Target, the HTH LytTR-type domain of the sensory transduction protein LytR from Streptococcus agalactiae serotype V: LTLTLSDRSVVVKMQDIVAASVEDGELTVSTVQKTYTIRKTLNWFKSRAVAPYFLQIHRNTVINLEMIEEIQPWFNHTLLLIMSNGEKFPVGRSYLKDLNEHLTM

Starting antibody Fv: VH: EVQLVQSGAEVKKPGASVKVSCKASGYDFGDSLMHWVRQAPGQGLEWIGYILLLLGKPTYRRKFQGRVTMTADTSTSTVYMELSSLRSEDTAVYYCARSEPGEMPSVLAYWGQGTLVTVSS VL: DVQVTQSPSSLSASVGDRVTITCRSSQSIEGPNRPKHLSWYLHKPGKAPQLLIYEASNRASGVPDRFSGSGSGTDFTLTISSLQPEDFATYYCQQRERGLWTFGQGTKVEIK

The predicted pose of the binder on its target:
């Protein structure tokens, strides 16, 4: 996966990606080493980063299933995912069933 | 307010299985982890595992993997723990315990009364 | 698995004594995004355990001021500043790490 930054392009291995999330029109791609921010959509990410371990868990968030470290109860009958790099992502209520079907913990 | 009521004492032979129940009331059943902890005579507390109630997905301590099964019945607000291939060292009081949702999932604030399981030949 | 060791295993004390119990983890629970998931419980025969301290140093609701917790990394301490008759019990530390929960072996506090 190639990410175009303001001053350069970076090649990121998809297996190293922990999560991708969008806020205010900016896509944040987190890896085991560092975080990259680009002006792309979550749909752009989903169309480029096609792998069986990526799962959307929120309208604005895709995570790497293989990098989930812990799952905790969260408010309003939802869950919080703790990722291997320490990042935390809430699971949207409508995504719970799909997440459950992909968990083999 | 929150109550956890467990099934009664059991006497089992080595090699058998036991299924202990824990009925919850006074709180939203789906918003927590339900843990199982045991205490053998003369010994300390030993964590067995928990079930994530929202998904019905358990996590077990490695020592118990393959012998323990935790399930939940949301219609009755009841959690079950089944321990198979019983040995005499499995003789213990078994407790269910609940952790809080959100940022404080590290506490076991509510406990059942305990269920004595005796394994003897 | 993480192992948690308490010391002493037992102690004898009088009402009014200051009591200190230590808890050592085989792995550090500190990290940039990791709260101190270390708790202390009181357990009396015939009763369920009672939460005393969470996140190393926070007293649970209704717990008297004489109980305090401290520590970081691998070493944690429960202190009872002035032991009362109702404090004779077994005390457990408990660690949570990566979704796994581990109790120490316990410290029995007995009347002298």

Binder residues are marked HC (heavy chain) or LC (light chain) and numbered sequentially along each chain, not by an antibody scheme. All structures and effects on binding were computed with a model, and none was measured.

The site on the target ran from the acidic strand residues E69 and E70, through P73, W74 and F75, to a loop carrying N76 and H77. It also took in L79, the stretch from M83 to E87, and the helical residues L96, N100 and L103. In the starting design, CDR-H1 met target H77, CDR-H2 laid leucines around target L79, CDR-H3 lay along target Q72 to W74, and the LC faced the acidic pair. Each trial was built on and compared with the baseline, the best design up to that point.

## Trial 1: HC G30L

The CDR-H1 replacement HC G30L was computed to be favorable and entered the baseline. The glycine had made no lasting contact, whereas the leucine rested against target H77. Its neighbor HC D31 gained a hydrogen bond to the backbone of target N76. Covering the histidine ring with a nonpolar side chain probably helped seat the loop.

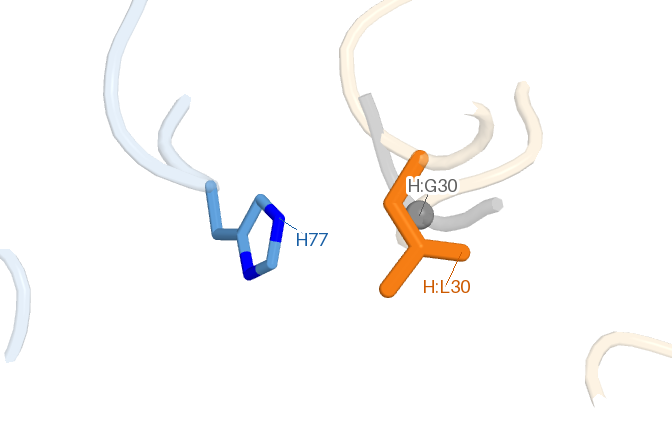
HC G30L beside target H77, with the old side chain in gray, the new one in orange and the target in blue. Each close-up shows one of several predicted models, with close polar atoms joined by dashes; the text follows the consensus of the predictions, so the two can differ.

## Trial 2: HC K57R, HC P101E, LC N33Y

Combining HC K57R, HC P101E and LC N33Y left predicted binding about the same, and the baseline stood. In CDR-H2, the arginine hydrogen-bonded to the backbone of target L103. In CDR-L1, the tyrosine spread over target N85, G86 and E87, where the asparagine had met only G86. In CDR-H3, however, the glutamate kept only target P73 of the proline's partners, losing W74 and F75. These changes may have offset one another.

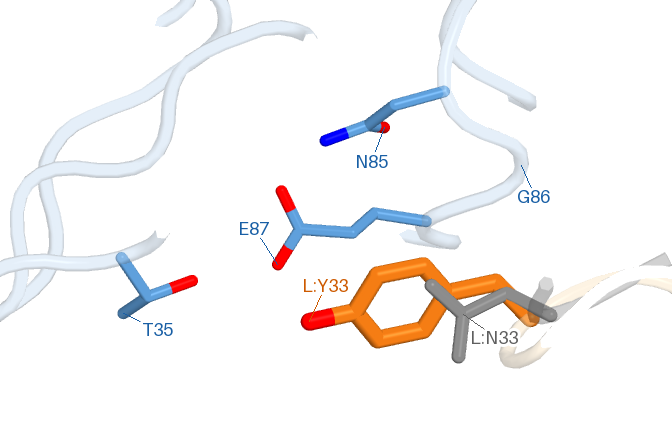
LC N33Y with target T35, N85, G86 and E87.

## Trial 3: HC L30N

With HC L30N, predicted binding was weaker, so the leucine stayed. The asparagine only grazed target H77, and HC D31 lost both its packing against that ring and its hydrogen bond to the target N76 backbone. Like glycine before it, a small polar residue apparently could not supply the nonpolar cover that leucine gave.

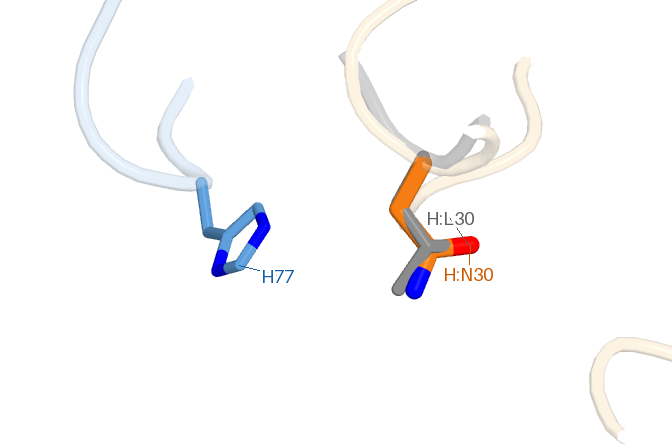
HC L30N next to target H77.

## Trial 4: HC S106H

HC S106H in CDR-H3 made no appreciable difference to computed binding and was not kept. Neither serine nor histidine held a steady contact with the target, which fit the flat result. Small shifts elsewhere ran both ways: HC P105 met target Q72, while HC E103 left target W74.

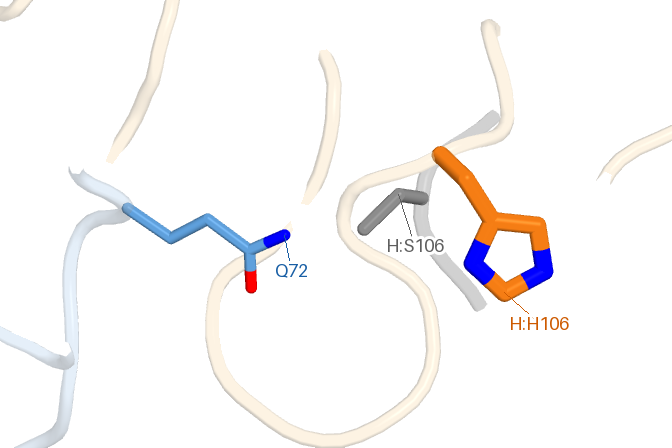
HC S106H shown with target Q72.

## Trial 5: HC E103L

The CDR-H3 replacement HC E103L was computed to be neutral, leaving the baseline as it was. The glutamate had lain against target W74, and the leucine reached target L80 and K88 as well. Meanwhile HC P101 came away from target P73 and W74, and HC D31 lost its bond to target N76. The wider nonpolar contact seemed to come at the expense of existing ones.

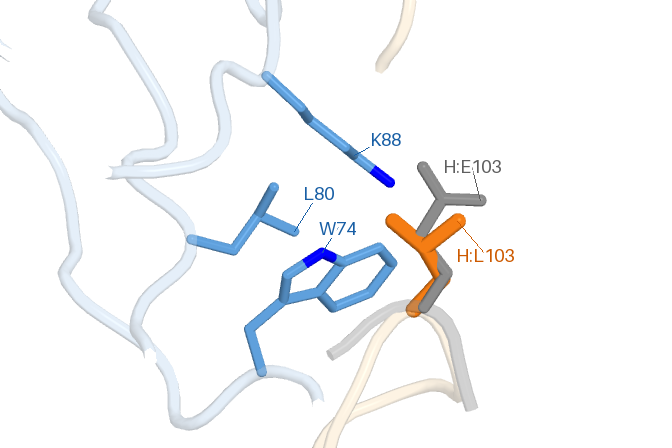
HC E103L with target W74, L80 and K88.

## Trial 6: HC D31W

Computed binding went down with HC D31W, and the aspartate was retained. It had hydrogen-bonded to the backbone of target N76 and H77. The tryptophan bonded to the target W74 backbone instead and lay along W74 to H77, but HC L30 and HC L54 both lost target H77. The bulky ring probably disturbed the close fit around that histidine.

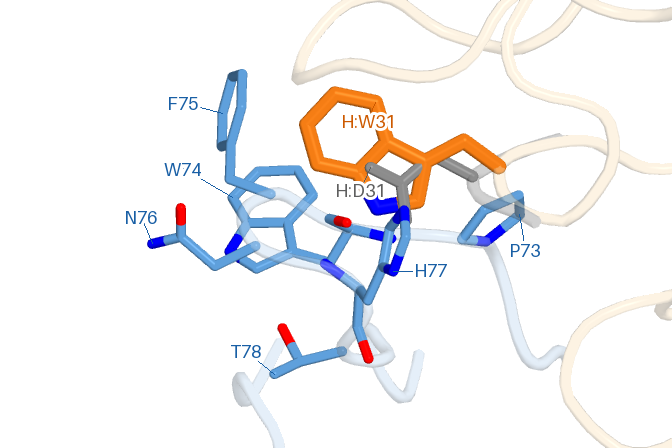
HC D31W with the target stretch from P73 to T78.

## Trial 7: HC G56L, HC G102P, LC N33Y

HC G56L, HC G102P and LC N33Y together brought neither a predicted gain nor a loss, and the set was dropped. HC position 56 in CDR-H2 engaged the target with neither residue. Proline, which has no backbone NH, gave up the glycine's main-chain hydrogen bond with target P73 and leaned on target W74 and F75. The tyrosine again covered target N85 to E87 and added a hydrogen bond to target T35. HC P101 and HC E103 both left target W74, perhaps cancelling any benefit.

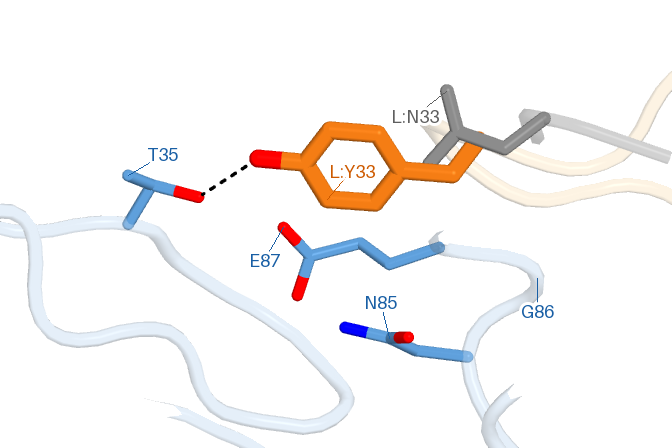
LC N33Y among target T35, N85, G86 and E87.

## Trial 8: HC E103Q, LC R96H, LC R98N

Predicted binding held level after HC E103Q, LC R96H and LC R98N, so the baseline did not change. The glutamine lost the glutamate's contact with target W74. In CDR-L3, histidine turned a salt bridge to target E70 into a hydrogen bond, and asparagine only brushed target E69, where arginine had formed another bridge. Either these bridges contributed little, or new contacts from HC K57 and HC P58 to target M105 helped make up for them.

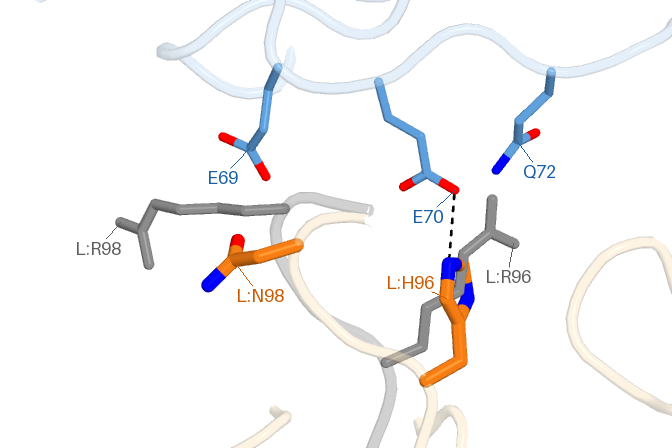
LC R96H and LC R98N with target E69, E70 and Q72.

## Trial 9: HC D31V

HC D31V left computed binding essentially unchanged and was not adopted. The valine could not make the aspartate's hydrogen bonds to the target N76 and H77 backbone, and it only skimmed target P73, W74 and H77. HC L30 also lost target H77, although HC P58 and HC Y60 picked up target M105. Since valine was tolerated, the predicted loss with tryptophan more likely reflected bulk than the missing aspartate bonds.

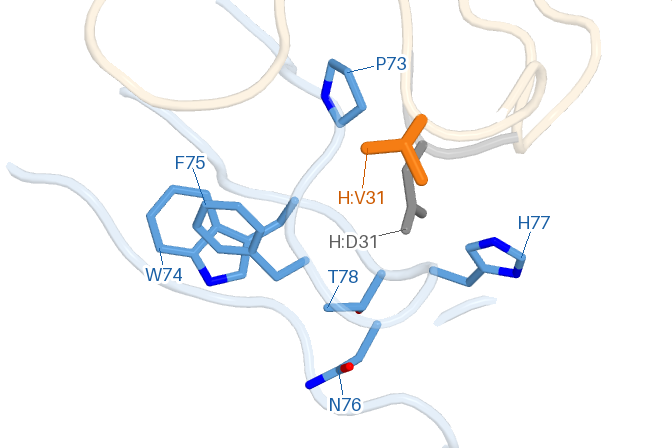
HC D31V with target residues P73 through T78.

## Trial 10: HC P101E, HC G102P, HC E103G

Three adjacent CDR-H3 replacements, HC P101E, HC G102P and HC E103G, gave a slight predicted gain and were all carried forward. Previously, HC P101 had touched target P73 to F75, HC G102 had bonded to the target P73 backbone, and HC E103 had met target W74. Now the new proline sat against target W74 and F75, with little or no contact from its neighbors.

Proline rings suit aromatic surfaces, and an adjacent glycine may have let the loop accommodate this one. No replacement could be credited alone, and the first two had each appeared in a neutral combination.

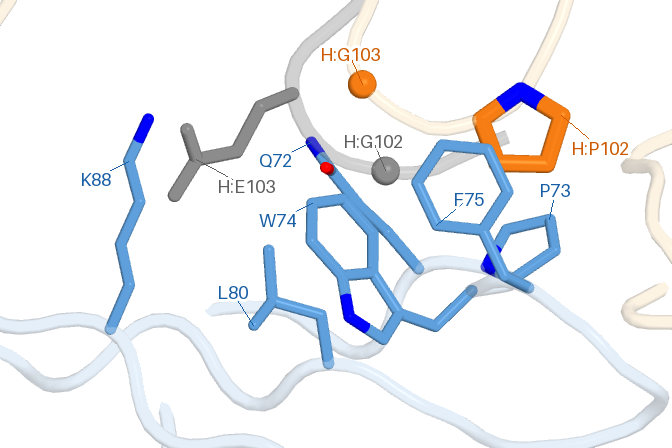
HC G102P and HC E103G with target Q72 to F75, L80 and K88.

## Trial 11: HC S106H

On the new baseline, HC S106H was again computed to be neutral, and the serine remained. This time the histidine packed against target Q72 and hydrogen-bonded to it, whereas the serine had only grazed target E70 and Q72. A polar contact of this kind may do little more than repay the cost of displacing water.

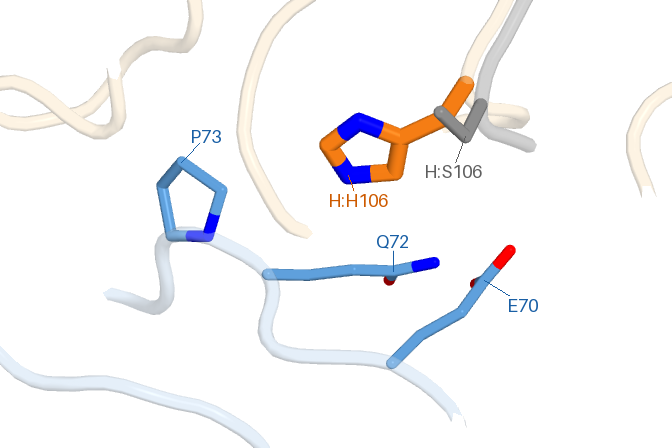
HC S106H with target E70, Q72 and P73.

## Trial 12: HC L55H, HC S106Q, LC R96Y

HC L55H, HC S106Q and LC R96Y produced a large predicted loss and were discarded. The model could not place this binder reliably, so no new contacts could be read. In the baseline, HC L55 had packed against target L79 and N100, LC R96 had formed a salt bridge with target E70, and HC S106 had hardly touched the target. A polar histidine on the nonpolar patch was a plausible cause, as was an uncharged ring facing the glutamate, but their effects could not be separated.

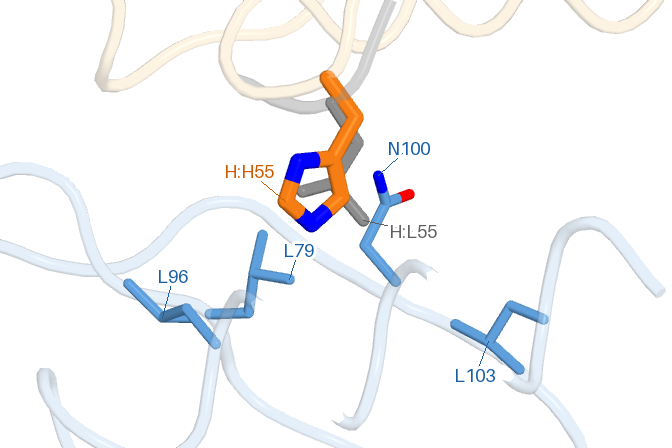
HC L55H shown with target L79, L96, N100 and L103.

## Trial 13: HC K57R, LC G31N, LC N33Y

With HC K57R, LC G31N and LC N33Y, computed binding stayed about where it was, and so did the baseline. The arginine kept the lysine's packing against target L103 and added a bond to its backbone. The tyrosine once more extended contact from target G86 to N85 and E87, while LC position 31 had no steady partner before or after. Losses elsewhere, including the bond from LC R34 to the target S84 backbone, may have balanced the additions.

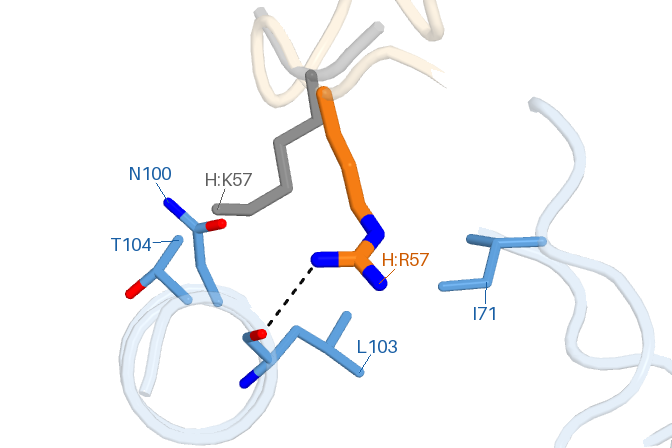
HC K57R with target I71, N100, L103 and T104.

## Trial 14: HC K57R

On its own, HC K57R made predicted binding slightly stronger, and it joined the baseline. Both side chains lay against target L103, but only arginine hydrogen-bonded to its backbone. LC R98 also regained a salt bridge with target E69. Arginine's longer reach and extra donors probably suited an exposed carbonyl near the helix end. So small a benefit could have been masked by the accompanying replacements in trials 2 and 13.

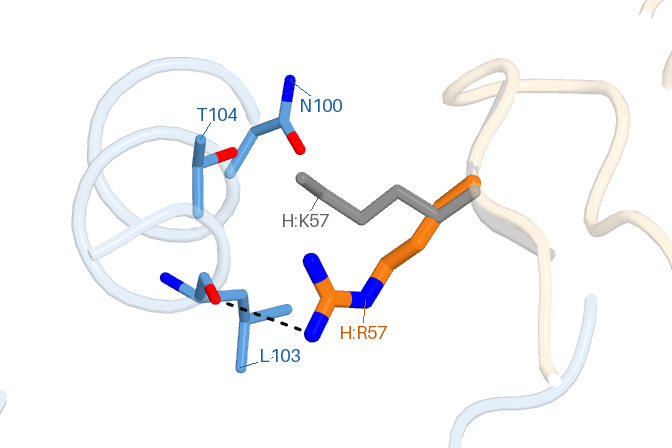
HC K57R beside target N100, L103 and T104.

## Trial 15: LC R34S

LC R34S in CDR-L1 was computed to be unfavorable and was set aside. The arginine had formed a salt bridge with target E69 and a hydrogen bond to the target S84 backbone. Serine made neither and merely brushed target G86, and the bridge from LC R98 to target E69 disappeared too. This acidic edge appeared to need a long, positively charged partner.

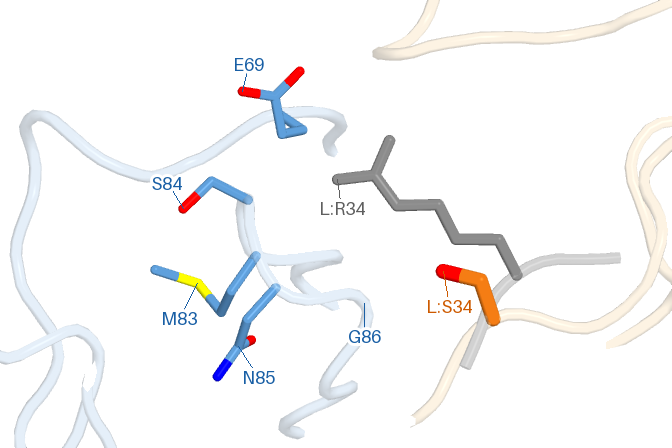
LC R34S with target E69 and M83 to G86.

## Trial 16: HC E100L

HC E100L in CDR-H3 led to a predicted loss, so the glutamate stayed. Neither residue had a lasting contact with the target, and direct contacts did not explain the result. LC R98 lost its salt bridge with target E69 while HC R57 gained bonds to target N100 and T104, hinting at an indirect change in how the binder sat.

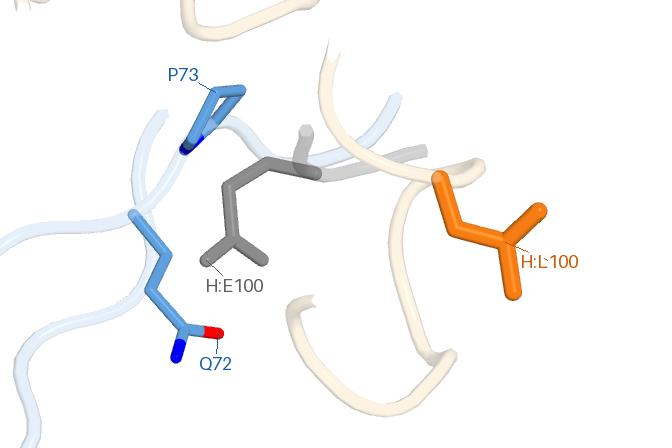
HC E100L shown with target Q72 and P73.

## Trial 17: HC S106H, HC L108I, LC R34Y

After HC S106H, HC L108I and LC R34Y, computed binding went down, and none was kept. Neither new CDR-H3 residue held onto the target. The tyrosine hydrogen-bonded to target E69 but lacked the arginine's salt bridge and its bond to target S84. Because HC S106H had twice been neutral and LC R34S unfavorable, losing the arginine was the likeliest cause, though HC L108I was never tested alone.

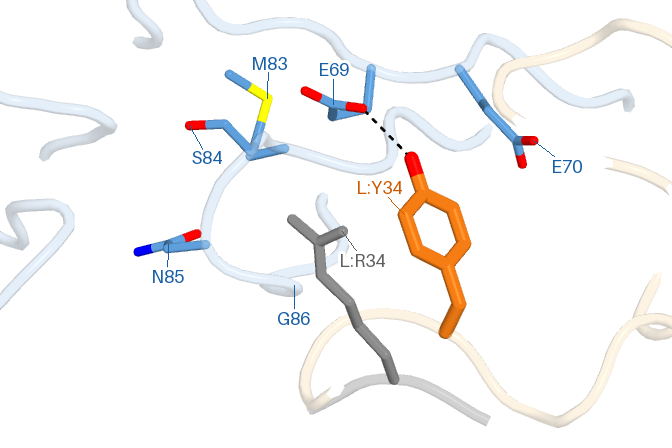
LC R34Y with target E69, E70 and M83 to G86.

## The resulting design

The best design overall came from trial 14: VH: EVQLVQSGAEVKKPGASVKVSCKASGYDFLDSLMHWVRQAPGQGLEWIGYILLLLGRPTYRRKFQGRVTMTADTSTSTVYMELSSLRSEDTAVYYCARSEEPGMPSVLAYWGQGTLVTVSS VL: DVQVTQSPSSLSASVGDRVTITCRSSQSIEGPNRPKHLSWYLHKPGKAPQLLIYEASNRASGVPDRFSGSGSGTDFTLTISSLQPEDFATYYCQQRERGLWTFGQGTKVEIK

It carried HC G30L, K57R, P101E, G102P and E103G, with the LC unchanged. Its predicted binding was far stronger than that of the starting design, and the modelled interface was of moderate confidence.

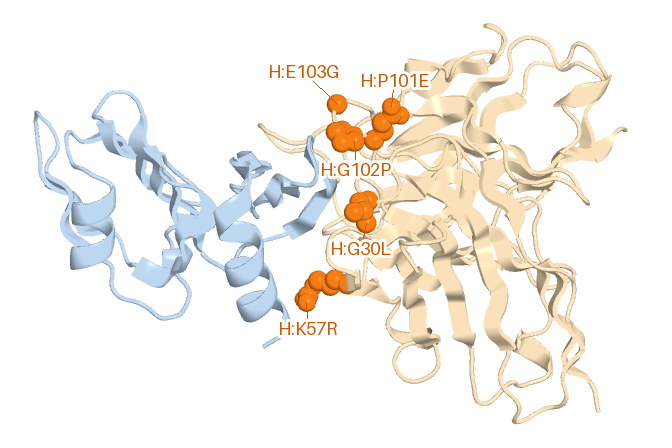
The whole final complex, with the target in pale blue, the binder in pale orange and the side chains that differ from the start as orange spheres.

## What the predictions favored

The predictions favored a nonpolar center supplied by the HC. Leucine at HC 30 covered target H77, alongside hydrogen bonds from HC D28 and HC D31. HC L33, L52, L54 and L55 covered the surface around target P73 and L79, although none was varied alone. Proline at HC 102, flanked by glutamate and glycine, was slightly preferred against target W74 and F75, as was arginine at HC 57 against the target L103 backbone. At the acidic edge, the clearest preference was for arginine at LC 34, facing target E69. The arginines at LC 96 and 98 also formed salt bridges but were replaceable in one combination.

The predictions argued against glycine or asparagine at HC 30, tryptophan at HC 31, leucine at HC 100 and the uncharged residues tried at LC 34, and most strongly against HC L55H, HC S106Q and LC R96Y together. Extra contact, as from tyrosine at LC 33, leucine at HC 103 or histidine at HC 106, brought no predicted gain in the designs tried. The favored designs kept a snug nonpolar fit around target H77 and L79 and a positive charge beside target E69.